Side-chain substitutions in a nanobody against a bacterial cupin protein

Target, a bacterial Cupin type-2 domain-containing protein (possibly a single domain of it): MRKRGQNVMTEPHRTDGEWQSISPDIRRKVLSPGERMMSMLIDFKKGGYGAEHAHPHEQLGFVLSGKIRMKLGGEEKVVHAGEQIYVPGDVPHDVLALEDSLVLETFTPLRHDLLEAAGIIIHKETGNQP

Starting nanobody (VHH): EVQLVESGGGLVQPGGSLRLSCAASGFTISKYNMYWVRQAPGKGLEWVSEINVVEDTTKYADSVEGRFTISRDNAKNTLYLQMNSLRPEDTAVYYCAKQDFNLALDQLNDGSRGQGTLVTVSS

Co-folded model of the target and the binder:
Amino acid sequence: MRKRGQNVMTEPHRTDGEWQSISPDIRRKVLSPGERMMSMLIDFKKGGYGAEHAHPHEQLGFVLSGKIRMKLGGEEKVVHAGEQIYVPGDVPHDVLALEDSLVLETFTPLRHDLLEAAGIIIHKETGNQP
Amino acid sequence: EVQLVESGGGLVQPGGSLRLSCAASGFTISKYNMYWVRQAPGKGLEWVSEINVVEDTTKYADSVEGRFTISRDNAKNTLYLQMNSLRPEDTAVYYCAKQDFNLALDQLNDGSRGQGTLVTVSS
């Protein structure tokens, strides 16, 4: 077995998070996060509702299956399977699953709050953790 | 500062009733899904009930459905849990909680729930 010949950047291997129930009708799973962006899957039962909130992170929501309604900045939008919605930073938004739905959400920068909730630690071994 | 203060717990005989209250401050309860969760001695948090911002629809754990009723009074910023036909298995510390989309139901903490009120159901 040959050792690699170049410099090795060994970071703790990041794995997908586990499915976590956010409500009786919503569960989510963090997907392997990068340095500056991350994704997660959100699995909604029909009628599942994520209450209005905001964050500074930009968000893309791609509907893998099903159909959701989002009130985004006061305007209702329906997003079908195969479609995507962009949520600008700091814009209030909610989400209602009109059907059983699976949504891939992507954020930049990293949602450290979501990583912490999933038990995923992202840090360098040289200083105070964020 | 978000604060949730539960009250109304106490000792009650099986078959009895209690009404729990949760006074909220620092946020408007009508804008969030609100929960009751409970922790029996030696056990983890168990979700009990939800009232949803979408038309105040309600949901219940199987173990309490038909016996418990969640409601809220938005003018008083207060959440309620009416508990009827109480059983010894309902003995627990009861917490009200605000939906935090970032936390799993079993990870609710001081930022999203109160300090709790003890309900003891025994003869």

The site included the target's strand and loop from Q20 to D25, the nearby R28, the stretch around Y49 to H53, and a helix bearing D113, L114 and A117. In the starting design, the nanobody's CDR3 reached all of these regions. CDR1 and CDR2 gathered around target Y49, framework W47 rested against target P24, and binder K59 formed a salt bridge with target D25. Numbering is sequential along each chain and follows no antibody scheme.

All structures and outcomes here were computed rather than measured, with each change judged by how a predictive model rated the interface. Each mutant was compared with the parent sequence, meaning the best design up to that point.

1. L103M, in CDR3, ranked lower than the parent sequence. The leucine had only grazed target I22 and R28, and with the longer, more flexible methionine the model could not place the nanobody with confidence. Such light contacts did not explain the loss, and the leucine stayed.

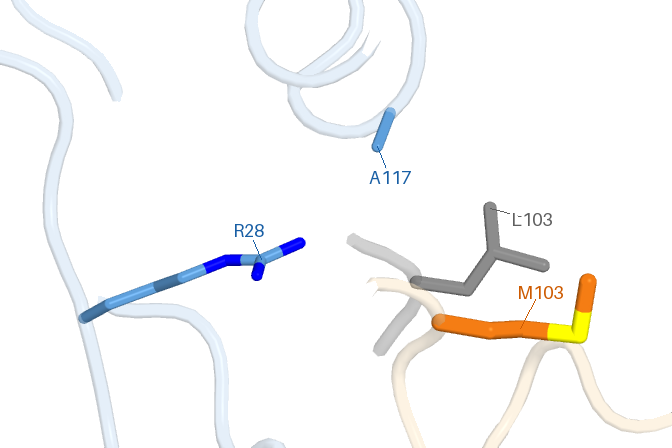
Binder L103M beside target R28 and A117, with the old side chain in gray, the new one in orange and target residues in blue. Throughout, dashed lines are the polar contacts of just the one model drawn; the text goes by what most predictions agree on, which may be fewer bonds.

2. L105F, also in CDR3, made the nanobody less likely to bind, by the model. L105 had formed a backbone-to-backbone hydrogen bond with target S21 while lying against S21, I22 and S23. The mutant had no reliable pose. A rigid aromatic ring may have been too bulky for a position held so close to the target strand.

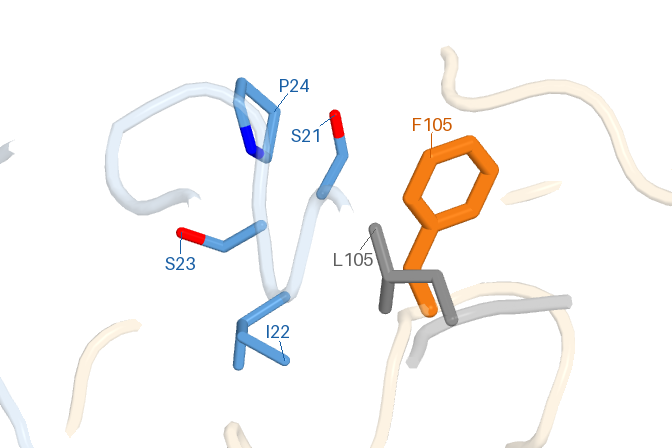
Binder L105F with target S21, I22, S23 and P24.

3. With V53R in CDR2, the design was expected to be a weaker binder. Valine had offered a small nonpolar surface to target Y49, and the arginine mutant gave no dependable complex. Arginine can stack on tyrosine, but its length and charge probably suited this spot less well than a compact side chain.

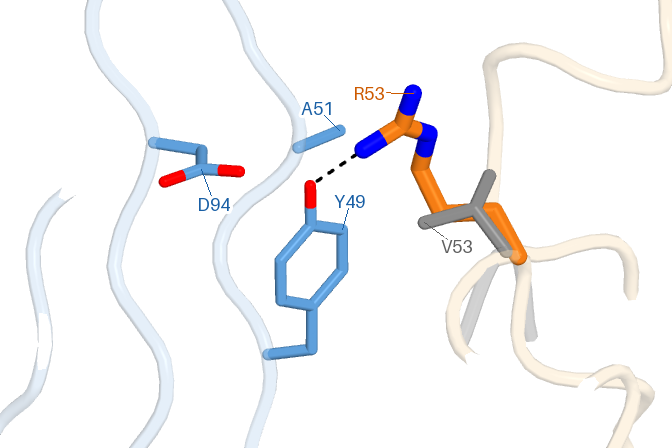
Binder V53R near target Y49, A51 and D94.

4. The CDR3 substitution A104N ranked lower. Alanine had sat against target Q20, and although asparagine could in principle hydrogen-bond to a glutamine, no convincing arrangement emerged. One reading is that this position favored simple packing over a polar amide, which is costly to strip of water.

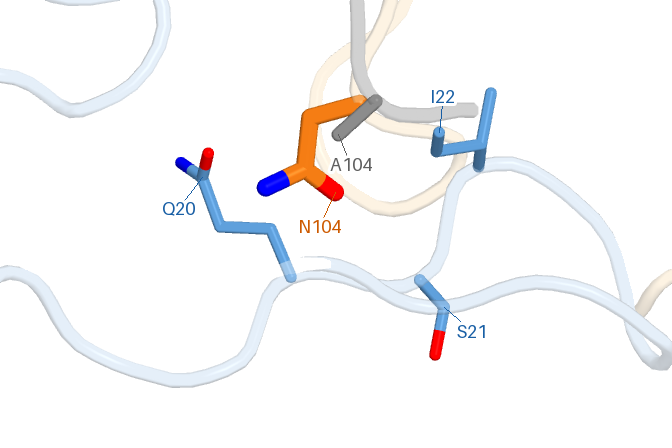
Binder A104N alongside target Q20, S21 and I22.

5. N33I, in CDR1, left the nanobody far less likely to bind, by the model. N33 had hydrogen-bonded to the backbone of target Y49, which an isoleucine side chain cannot do, and the mutant's placement became uncertain. The large drop suggested that this bond helped to position the nanobody. The starting design remained the parent sequence.

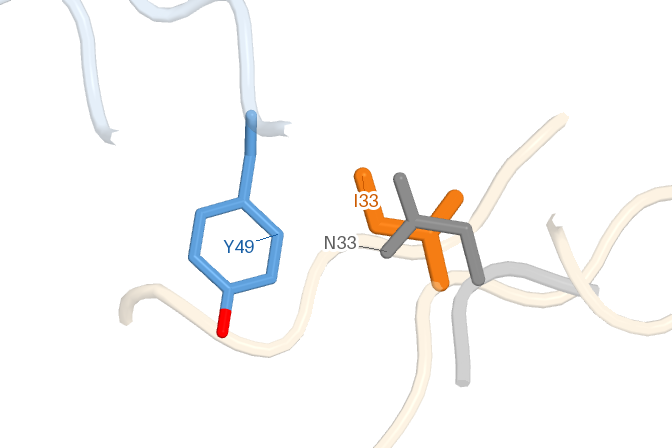
Binder N33I next to target Y49.

6. A104P, in CDR3, ranked higher and became the parent sequence. Proline kept the contact with target Q20 and also reached A117 on the helix, while binder Q107 gained packing against that same alanine. The ring adds nonpolar surface and restricts the backbone, so it may have both filled space and steadied the loop. Asparagine at this position had offered neither advantage.

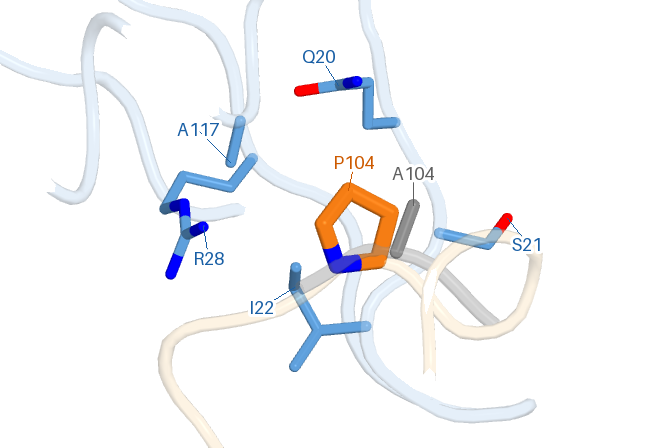
Binder A104P among target Q20, S21, I22, R28 and A117.

7. The CDR1 pair N33Y+Y35F was expected to give a far weaker binder. In the parent sequence, N33 bonded to the backbone of target Y49 and Y35 lightly brushed target I22, S23 and P24. The mutant could not be positioned reliably. Losing the asparagine could have been enough, given N33I, but the effect of removing the Y35 hydroxyl was not isolated.

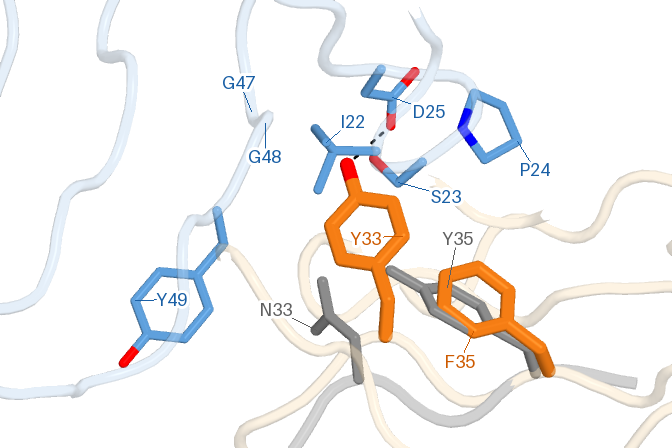
Binder N33Y+Y35F with target I22 to D25 and G47 to Y49.

8. Y35H, made alone in CDR1, ranked lower. Histidine still skimmed target S23 and P24 but no longer reached I22, and binder Q99 lost its hydrogen bond to the backbone of target A51. Despite its faint direct contact, the larger tyrosine ring may have helped hold the neighboring CDR3 in place.

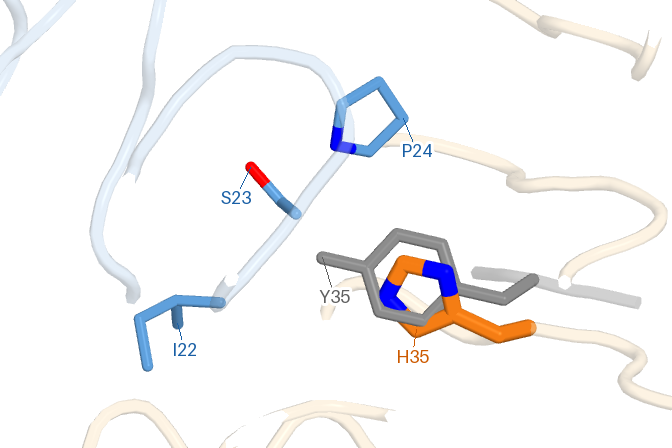
Binder Y35H facing target I22, S23 and P24.

9. V53P, in CDR2, ranked about level with the parent sequence and was not carried forward from this mutant. Proline lay against target Y49 as valine had, while binder E50 lost its packing against target P24. In this background, one compact nonpolar residue appeared to serve about as well as the other.

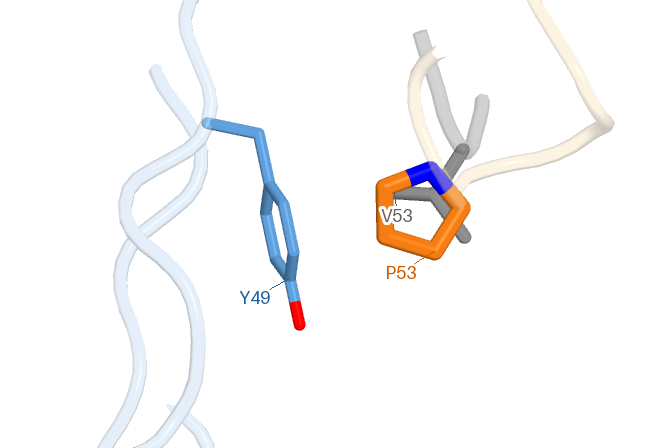
Binder V53P against target Y49.

10. F101L+N102S, in CDR3, made the design more likely to bind, by the model, and both substitutions entered the parent sequence. Leucine kept the phenylalanine's packing against target G50 and H53 but gave up I22 and I26. Serine lost the asparagine's hydrogen bond to target R111 and its contact with L114. Both positions retained their backbone hydrogen bonds to target R28. The lost contacts did not explain the gain. Smaller side chains may have let the loop settle with less strain, but neither substitution could be credited alone.

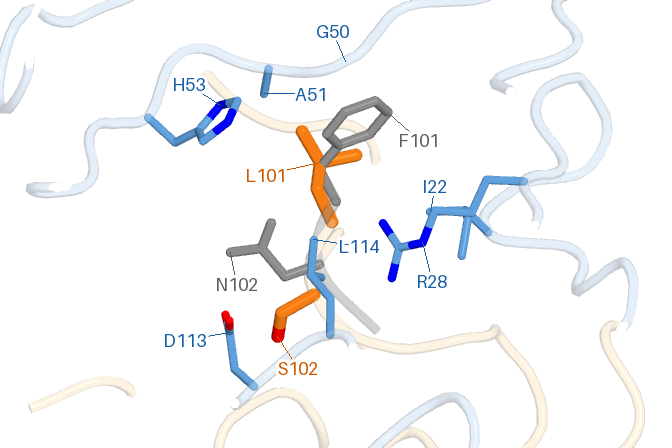
Binder F101L+N102S among target I22, R28, G50, A51, H53, D113 and L114.

11. V53P, now made on the parent sequence carrying L101 and S102, ranked higher and was kept. Proline again replaced valine against target Y49, so the contacts offered no clear reason for the improvement. Perhaps a stiffer CDR2 paid off only once CDR3 had changed. The practical lesson was that a substitution with no clear effect in one background could help in another.

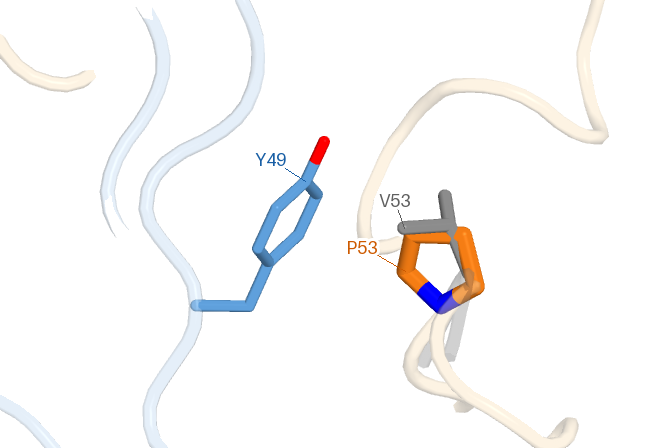
Binder V53P beside target Y49.

12. N33F+N52Q, spanning CDR1 and CDR2, ranked far lower. Both asparagines had been hydrogen-bonding to the target backbone, N33 at Y49 and N52 at G47, and the model found no trustworthy pose without them. Phenylalanine has no polar side-chain group, and glutamine carries its amide one carbon farther out. The result matched the other replacements of N33, leaving the separate effect of N52Q unknown.

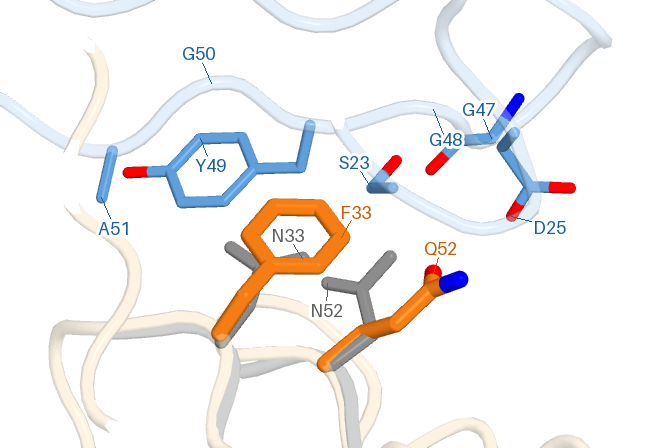
Binder N33F+N52Q laid onto the earlier design's pose, with target S23, D25 and G47 to A51.

13. With L101G in CDR3, a far weaker binder was expected. The backbone hydrogen bond to target R28 survived, but the packing against G50 and H53 disappeared with the side chain. Binder Y32 and E50 also lost their contacts with target A51 and P24, respectively. New packing by binder Q99, P104 and Q107 did not compensate. Glycine probably left a hollow at the interface and loosened the loop.

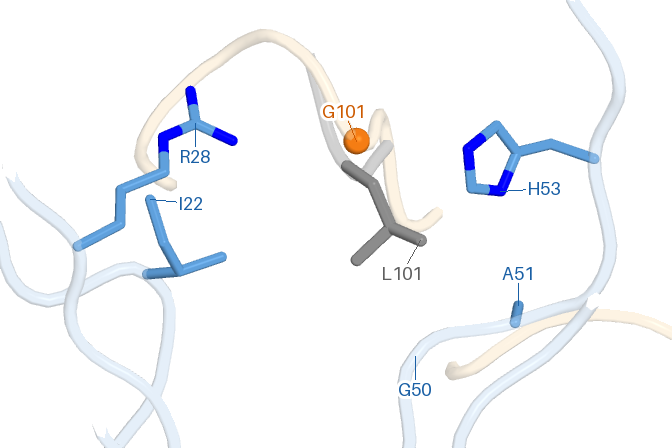
Binder L101G with target I22, R28, G50, A51 and H53.

14. The CDR3 mutant L105V was less likely to bind, by the model. Valine preserved the backbone pairing with target S21 but lost the leucine's packing against I22 and S23, and binder E50 slipped off target P24. Taken with L105F, this suggested a fairly specific fit, with valine too short and phenylalanine too bulky or the wrong shape.

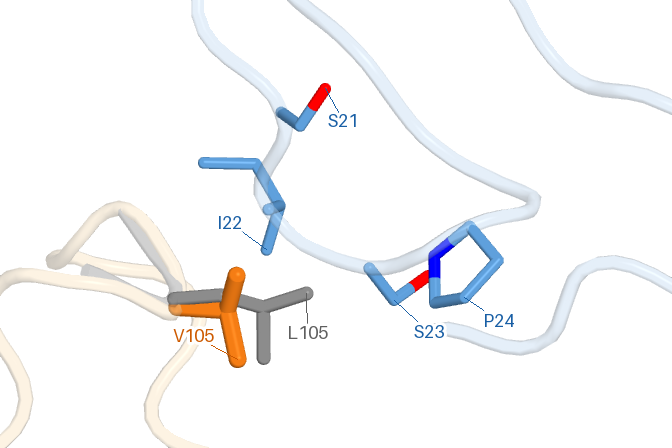
Binder L105V along target S21, I22, S23 and P24.

15. L101N, in CDR3, ranked far below the parent sequence. Asparagine kept the backbone bond to target R28 and the packing against H53, and added hydrogen bonds to H53 and the backbone of A51. Binder S102 also gained a hydrogen bond to target D113, and binder Q107 packed against target A117. However, position 101 no longer lay against target G50, nor binder E50 against target P24. The new bonds may not have repaid the cost of burying an amide where a hydrophobic side chain had fitted.

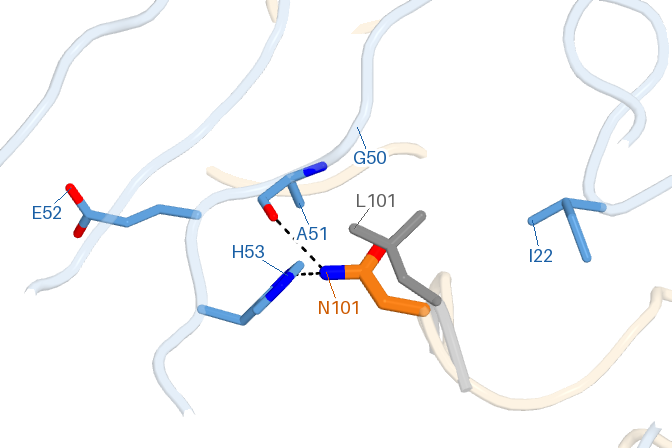
Binder L101N near target I22, G50, A51, E52 and H53.

16. Y35A, in CDR1, was far less likely to bind, by the model. In this parent sequence the tyrosine rested against target S23, whereas alanine made no lasting contact. Binder Q99 lost its hydrogen bonds to the backbone of target Y49 and A51, and binder E50 lost its packing against target P24. Extra packing by binder N52 and P104 did not make up for this. As with Y35H, shrinking the side chain disturbed Q99, which suggested that the tyrosine supported CDR3.

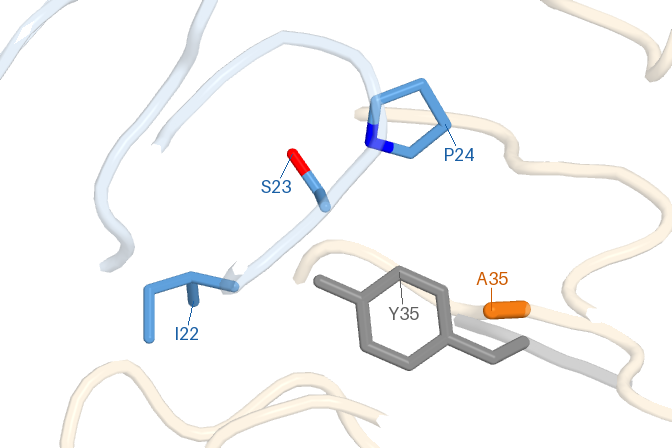
Binder Y35A opposite target I22, S23 and P24.

The best design overall was mutant 11, which carried V53P+F101L+N102S+A104P. It ranked far higher than the starting nanobody, and its interface was predicted with confidence.

Final sequence: EVQLVESGGGLVQPGGSLRLSCAASGFTISKYNMYWVRQAPGKGLEWVSEINPVEDTTKYADSVEGRFTISRDNAKNTLYLQMNSLRPEDTAVYYCAKQDLSLPLDQLNDGSRGQGTLVTVSS

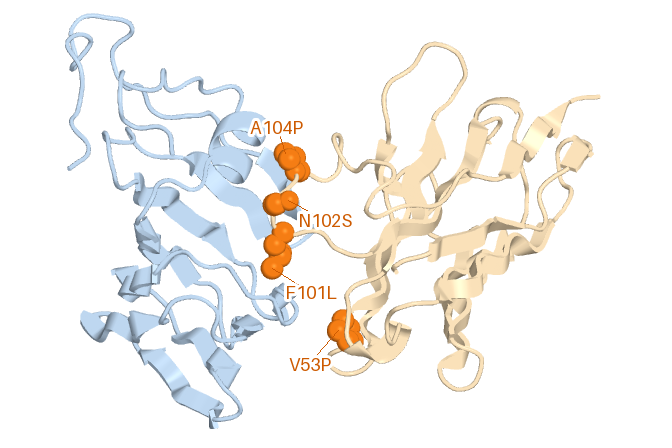
The whole final complex, with the target in pale blue, the binder in pale orange and the side chains that differ from the start as orange spheres.

Against this target, the predictions favored a binder that hydrogen-bonded to exposed backbone and surrounded those bonds with well-fitted nonpolar side chains. Binder N33, N52 and Q99 supplied polar partners for the target backbone at G47, Y49 and A51, and every mutant lacking N33 ranked far lower. Tyrosine was preferred at binder position 35, apparently as a support as well as a contact. Binder W47 against target P24 and the salt bridge from binder K59 to target D25 were present in both the starting and final designs, though neither was tested.

For packing, the model favored leucine at binder position 101, against target G50 and H53, with serine beside it at 102. It also favored leucine at 105 along target I22 and S23, proline at 104 against target Q20 and, once CDR3 carried L101 and S102, proline at 53 against target Y49. The binder changes to avoid were hydrophobic or aromatic replacements for N33, smaller residues at 35, arginine at 53, glycine or asparagine at 101, methionine at 103, asparagine at 104, and valine or phenylalanine at 105. At position 101 in particular, a nonpolar fit was predicted to be worth more than added hydrogen bonds.